Engineer: The site on this target, the head to tail adaptor, poses a mixed chemical problem. Its helices offer small alanines and other nonpolar side chains among lysines and arginines, with a strand nearby. How does a nanobody cover the greasy patches while accommodating the charges?

The target sequence is: MGQLYADKEQMLKRYRAEDIADLTQDDETRLNAVLASTSALIDGYVAPRYRLPLQNKHDILTDAACDIAYYKLYYVDVPEGVRQRYEDAISLLKDIQSGKARLSEPTGTESSPRRKVFIKSQPRRFTNDMW

The starting nanobody is: QVQLAETGGGLVQPGGARTLSCAASESISSIEIIGWYRQAPGKPRELVAEINSLGKTLYGDSLKGRFTISRDNAANTVNLQMNNLAPEDTALYYCNAILYRSKELYQYWGQGTQVTVSS

Predicted complex (target, then binder):
């Protein structure tokens, strides 16, 4: 089972429902797929320093996931503000990856640089309550 | 039950080009997002490119416009055209697919294909 850093409810707290509906053409499966692909991207930045899945909820990761997902929903002509929030989210993730920003995680899961080999995995199922 | 098979890796000289293909065991038209990730030794995994079922693409921020992702529905592949390759592009490249079945999301990864850029 994969970790989702944000879901539809959290997107709706951050972005207007009408805007999301327009970008997804009211297709919730499209939104949820983008949120899942955003989680895969974030895992790549976090895994070098933290054991996944993360044990705590981190609002800064949820906010970053929402901004990355929202950027991904645009087809063309991404507004400057949307692009800037995407770039800021990526900058945060790079800071986490390098250790400049830290996540508060239980003992043995934080702040040690470690050699992390990304392991290709067997197919896995995402299960979430937002169907 | 979706199998993903990457092909097209190998040794290439700096400045060269290469096309990677990801073949899927199901129709790619039914897959919500197909993408390419890469991981170099000692480096974190990073997004290279992805394409959704509507044809919308997204590229990783370090690629400088050198890579192009596309769907080939007739061949049932998602292809990554890589141009002007440099040693920093040396990595294991993986295909990733996200799709729905019975209202649940599934994520699949290929085994990867190695691209090595050296003179």
């Amino acid at each position: 089972m994969g970790q989702l850093y944000a879901d539809k409810e959290q997107m709706l707290k951050r972005y207007r429902a009408e805007d999301i509906a327009d970008l997804t053409q009211d297709d919730e499966t499209r939104l949820n797929a983008v949120l899942a692909s955003t989680s895969a991207l974030i895992d790549g930045y976090v895994a070098p320093r933290y054991r996944l899945p993360l044990q705590n909820k981190h609002d800064i990761l949820t906010d970053a996931a929402c901004d990355i997902a929202y950027y991904k929903l645009y087809y063309v002509d991404v507004p400057e503000g949307v692009r800037q929030r995407y770039e800021d989210a990526i900058s945060l993730l790079k800071d986490i990856q390098s250790g400049k920003a830290r996540l508060s995680e239980p003992t043995g899961t934080e702040s040690s640089p470690r050699r992390k080999v990304f392991i290709k995995s067997q197919p896995r199922r995402f299960t979430n309550d937002m169907w | 039950q979706v199998q993903l098979a990457e092909t097209g890796g190998g040794l290439v000289q700096p400045g060269g080009a290469r096309t990677l293909s990801c073949a899927a065991s199901e129709s790619i038209s039914s897959i919500e997002i197909i993408g390419w990730y890469r991981q170099a030794p000692g480096k974190p995994r990073e997004l290279v490119a992805e394409i959704n079922s509507l044809g919308k693409t997204l590229y990783g921020d370090s690629l400088k416009g050198r890579f192009t992702i596309s769907r080939d529905n007739a061949a049932n592949t998602v292809n990554l055209q890589m141009n002007n390759l440099a040693p920093e592009d040396t990595a294991l490249y993986y295909c990733n697919a996200i799709l729905y079945r019975s209202k649940e999301l599934y994520q699949y990864w290929g085994q990867g294909t190695q691209v090595t850029v050296s003179s």

Analyst: We can take that mutant by mutant, comparing each with the parent, meaning the best design so far. Every structure and verdict here comes from computation, with no affinity measured. Numbering runs sequentially along each chain, without an antibody scheme.

Engineer: Take p.Leu105Val in the binder's CDR3. The leucine rests on target Asn32, Ala33 and Phe126, with a backbone hydrogen bond to Phe126. Gain, loss or no change?

Analyst: No real change is predicted, so the parent stays. The pose shifts, valine sits against target Ala36 instead, and binder Tyr100 settles on target Asn32. The new contacts may offset the lost ones.

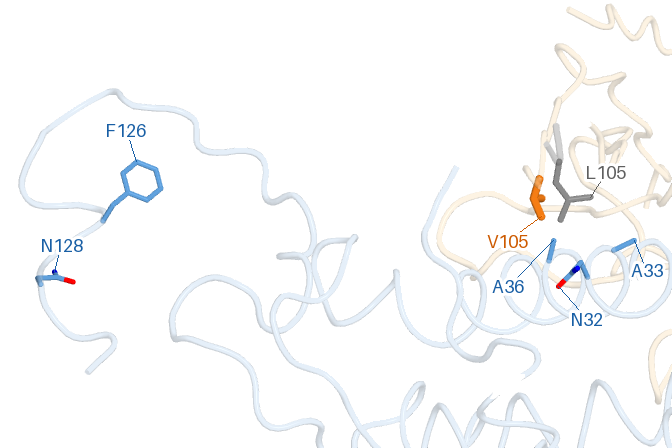
The p.Leu105Val swap near target Asn32, Ala33, Ala36 and Phe126, with the old side chain gray, the new one orange and target residues blue. The close-ups each come from a single predicted structure, whose polar contacts are dashed; some don't hold up in repeat predictions, and the text doesn't count them.

Engineer: Binder Ile33, in CDR1, lies against target Ala33 and Val34. Evaluate the effect of p.Ile33Glu on affinity.

Analyst: Predicted affinity drops sharply, and no reliable pose emerges. A carboxylate on that nonpolar patch would probably give up water without adequate compensation.

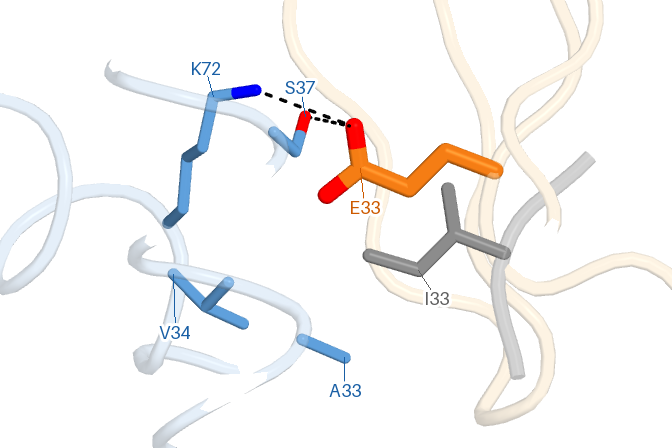
The p.Ile33Glu swap with target Ala33, Val34, Ser37 and Lys72.

Engineer: In CDR3, Tyr106 leans on target Arg125. Does p.Tyr106Asp improve on the parent?

Analyst: No, modelled binding declines. The binder shifts, and aspartate only grazes target Met1. Although its charge complements arginine, it seems a poor substitute for a broad ring lying against that side chain.

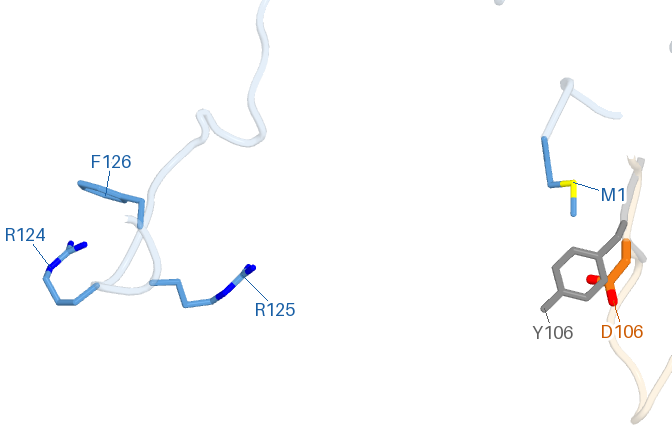
The p.Tyr106Asp swap with target Met1, Arg124, Arg125 and Phe126.

Engineer: Glu50, in CDR2, forms a salt bridge with target Lys72. Gain, loss or no change from p.Glu50Asn?

Analyst: A large predicted loss, with no dependable placement of the binder. Asparagine is shorter and neutral, so the likely cause is losing that charge pair.

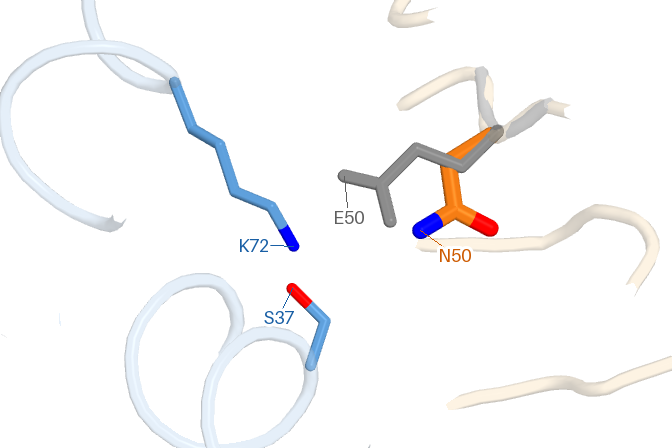
The p.Glu50Asn swap, laid onto the parent's pose, with target Ser37 and Lys72.

Engineer: Evaluate p.Leu105Asp with p.Tyr106Phe. These CDR3 neighbours contact target Asn32, Ala33 and Phe126, and target Arg125, respectively.

Analyst: Computed affinity falls steeply, and the pose is uncertain. Putting charge on a largely nonpolar surface is a plausible cause, but the missing tyrosine hydroxyl cannot be ruled out.

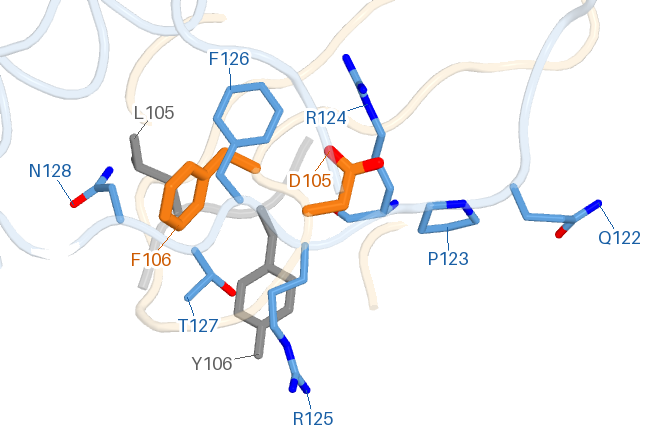
The p.Leu105Asp and p.Tyr106Phe swaps, laid onto the parent's pose, with target Arg124, Arg125 and Phe126.

Engineer: Tyr100, also in CDR3, touches target Thr29 and hydrogen bonds to target Asn32. Does p.Tyr100Ser bind better than the parent?

Analyst: Yes, predicted binding improves, and this mutant becomes the parent. Serine only brushes Thr29, so its contacts do not explain the gain. The pose shifts, and perhaps removing the bulky ring lets the loop settle.

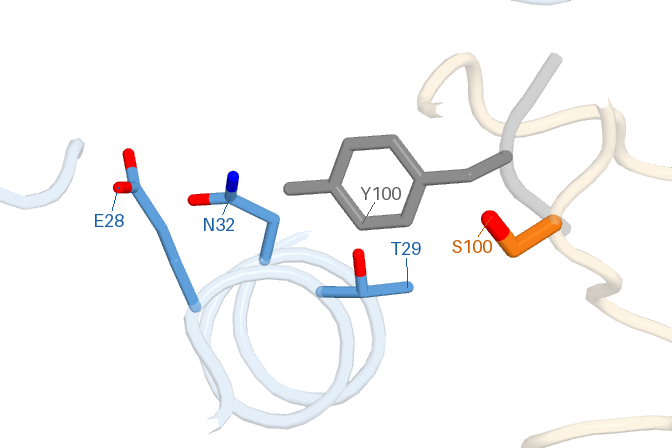
The p.Tyr100Ser swap with target Glu28, Thr29 and Asn32.

Engineer: In this parent, CDR1 Glu32 meets target Thr29 and Ala33, while CDR2 Leu58 meets target Tyr71 and Lys72. Gain, loss or no change from p.Glu32His with p.Leu58Glu?

Analyst: A predicted loss. In a shifted pose, histidine keeps both contacts and hydrogen bonds to Thr29, while Glu58 touches only Lys72, without a salt bridge. Binder Glu50 adds a hydrogen bond to target Ser37, and binder Tyr108 reaches target Pro123. Position 58 may prefer a nonpolar residue, but neither swap is isolated.

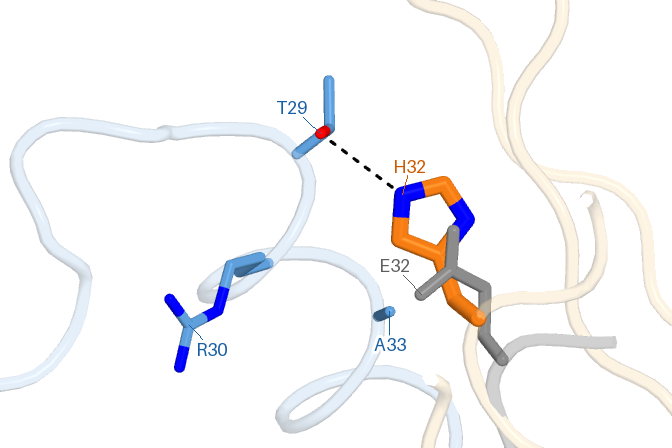
The p.Glu32His swap with target Thr29, Arg30 and Ala33.

Engineer: Evaluate p.Glu50Ile with p.Tyr108Asp. Glu50 pairs with target Lys72, and Tyr108 in CDR3 has no consistent partner.

Analyst: Expected affinity decreases greatly, with no trustworthy pose. Isoleucine cannot pair with lysine's charge, which fits the asparagine result, though Asp108 could contribute.

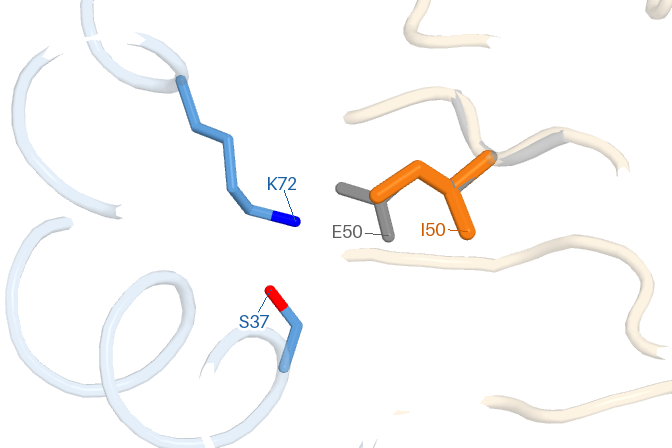
The p.Glu50Ile swap, laid onto the parent's pose, with target Ser37 and Lys72.

Engineer: Now p.Glu50Gln with p.Leu54Met, both in CDR2. Glu50 has its bridge to Lys72, and Leu54 just skims target Arg30 and Tyr75. Is binding improved?

Analyst: No, it is predicted to be far weaker, and the pose is unresolved. Glutamine keeps glutamate's size without its charge, suggesting that charge is what matters, although methionine's share is unknown.

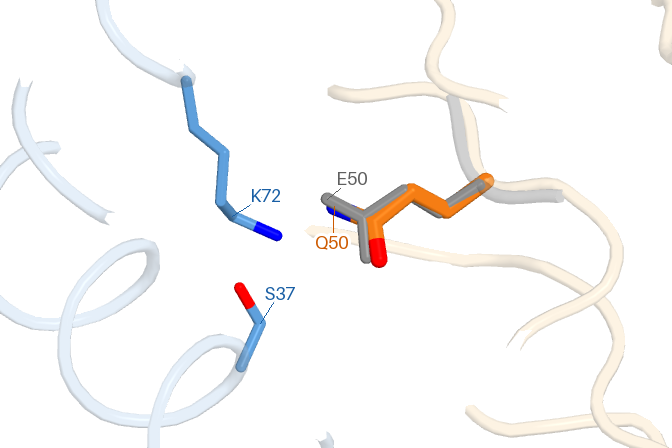
The p.Glu50Gln swap, laid onto the parent's pose, with target Ser37 and Lys72.

Engineer: In the same loop, Ser53 has no stable contact and Gly55 lightly touches target Tyr75. Gain, loss or no change from p.Ser53Lys with p.Gly55Lys?

Analyst: Essentially no change in the prediction, so the parent stands. The pose moves, but neither lysine engages the target consistently. Both probably stay in solvent.

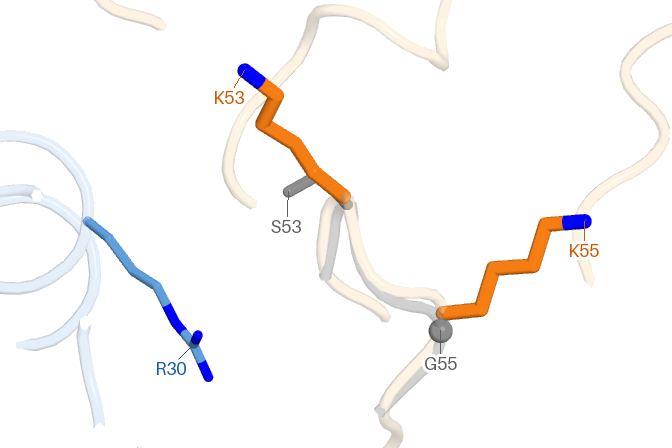
The p.Gly55Lys and p.Ser53Lys swaps with target Arg30.

Engineer: Evaluate p.Leu58Ile with p.Gln107Met. Leu58 lies on target Tyr71 and Lys72, and Gln107 in CDR3 scarcely reaches target Ala40.

Analyst: Predicted affinity increases, and both swaps enter the parent. With the pose shifted, isoleucine contacts Lys72, methionine covers target Ala36 and Ala40, and binder Glu50 hydrogen bonds to target Ser37. A flexible nonpolar chain plausibly suits those helical alanines, but the credit belongs to the pair.

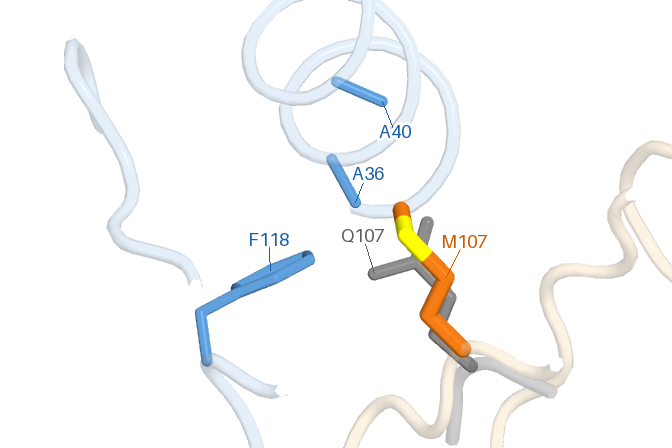
The p.Gln107Met swap with target Ala36, Ala40 and Phe118.

Engineer: Binder Glu32 still sits on target Thr29 and Ala33. Does p.Glu32Leu beat this parent?

Analyst: No, modelled binding is on a par, and the parent is kept. Leucine touches the same residues despite a shift in pose, so the charge here appears dispensable.

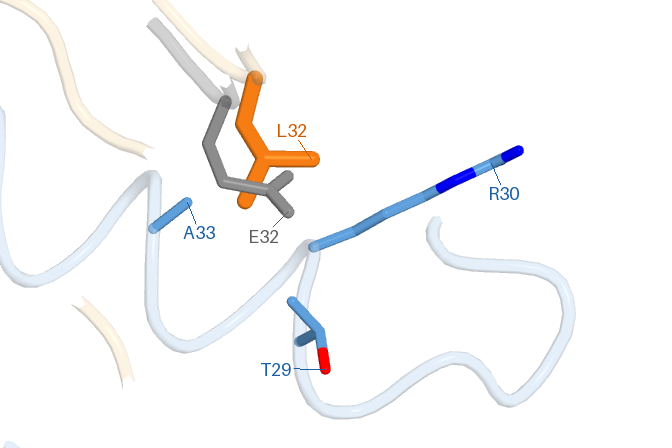
The p.Glu32Leu swap with target Thr29, Arg30 and Ala33.

Engineer: Binder Ile33 contacts target Ala33 and Val34, and Leu54 now rests on target Arg30. Gain, loss or no change from p.Ile33Phe with p.Leu54Gln?

Analyst: A heavy predicted loss. Phenylalanine keeps both partners, but glutamine hardly reaches Arg30. Binder Tyr37 gains target Leu41, while binder Ile98 loses target Ala33. The ring may crowd the helix, or the leucine may be missed, and this mutant cannot separate the two.

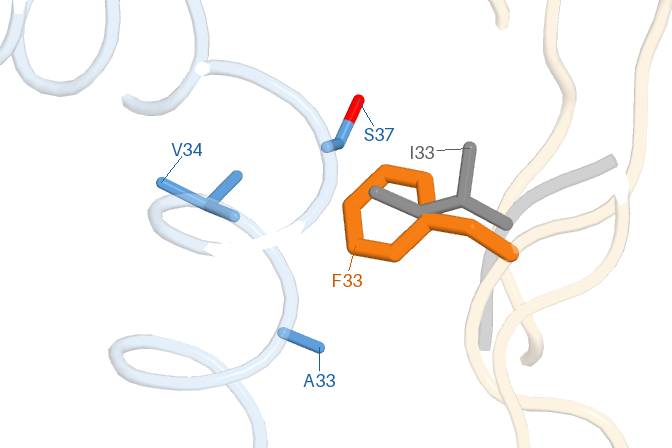
The p.Ile33Phe swap with target Ala33, Val34 and Ser37.

Engineer: Evaluate p.Asn52Leu with p.Leu105Val. Asn52 in CDR2 has no lasting contact, and Leu105 touches target Asn32 and Ala33.

Analyst: Computed affinity increases, making this the parent. Leu52 lies against target Lys72, and Val105 contacts target Thr29, Asn32, Ala33 and Phe126. As the pose shifts, binder Leu54 gains target Tyr75, and framework Pro44 trades target Gln97 for Ala47. Hydrogen bonds from binder Arg45 and Glu50 to target Ala40 and Ser37 disappear, and binder Glu32 nears the like charge of target Asp27.

Added nonpolar packing probably outweighs those costs. Valine alone is neutral in the starting design, but that different background prevents crediting Leu52 alone.

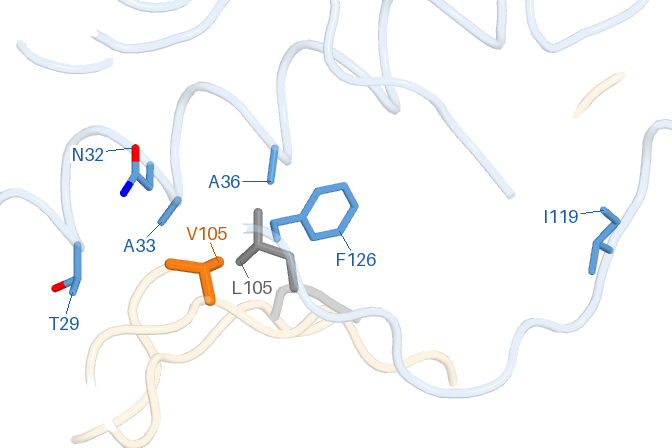
The p.Leu105Val swap with target Thr29, Asn32, Ala33 and Phe126.

Engineer: Binder Tyr106 still leans on target Arg125. Is p.Tyr106Arg an improvement?

Analyst: No, predicted binding declines. The new arginine finds no steady partner, and the pose shifts, though binder Glu32 no longer sits close to target Asp27. Repulsion from Arg125 may contribute, but since aspartate also loses, the missing ring is the likelier common cause.

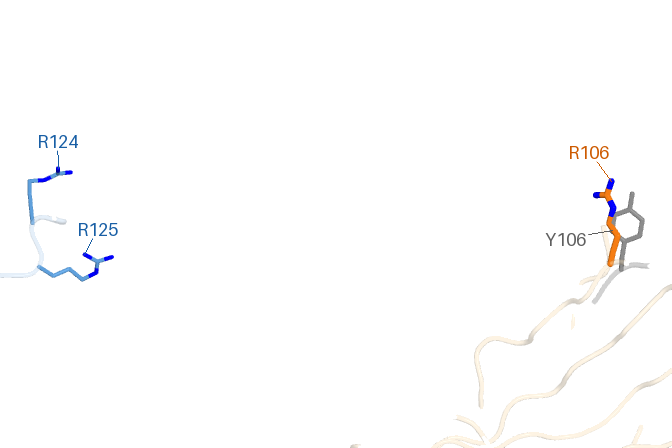
The p.Tyr106Arg swap with target Arg124 and Arg125.

Engineer: Which design comes out best overall?

Analyst: The one carrying p.Asn52Leu, p.Leu58Ile, p.Tyr100Ser, p.Leu105Val and p.Gln107Met. It is predicted to bind far better than the start, with a confidently modelled interface.

Its sequence is: QVQLAETGGGLVQPGGARTLSCAASESISSIEIIGWYRQAPGKPRELVAEILSLGKTIYGDSLKGRFTISRDNAANTVNLQMNNLAPEDTALYYCNAILSRSKEVYMYWGQGTQVTVSS

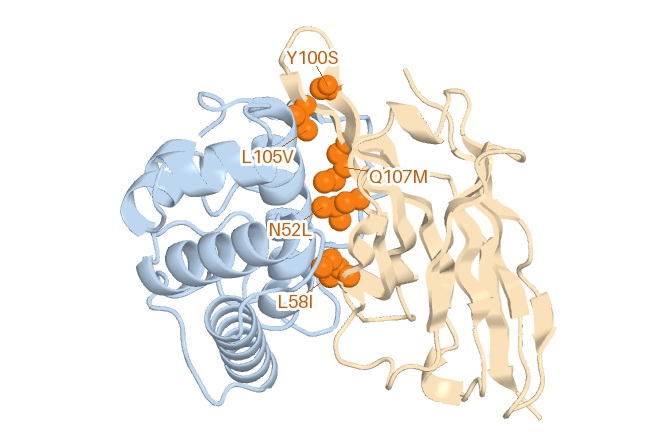
The whole final complex, with the target pale blue, the binder pale orange and side chains that differ from the start as orange spheres.

Engineer: So what does this target want from a binder?

Analyst: The predictions favor nonpolar coverage of its helices, held by well-placed charge pairs. The clearest requirements are glutamate at binder position 50 against target Lys72, a compact hydrophobe like isoleucine at 33 against target Ala33 and Val34, and tyrosine at 106 against target Arg125. Small serine is preferred to tyrosine at 100.

With support only from paired swaps, they favor binder Leu52 and Ile58 around target Lys72, Leu54 on target Arg30 and Tyr75, and Val105 and Met107 between the target's helix and Phe126. The final model also has salt bridges from binder Asp61 and Glu104 to target Lys94 and Arg125, and binder Ile98 on the helical alanines, though no swap probes these. Binder positions 32, 53 and 55 appear more tolerant.

The predictions argue against neutralizing position 50 or putting a charge at 33 or 106. Less certainly, they disfavor acids at 58 and 105, a bulky ring at 33 and a polar replacement at 54.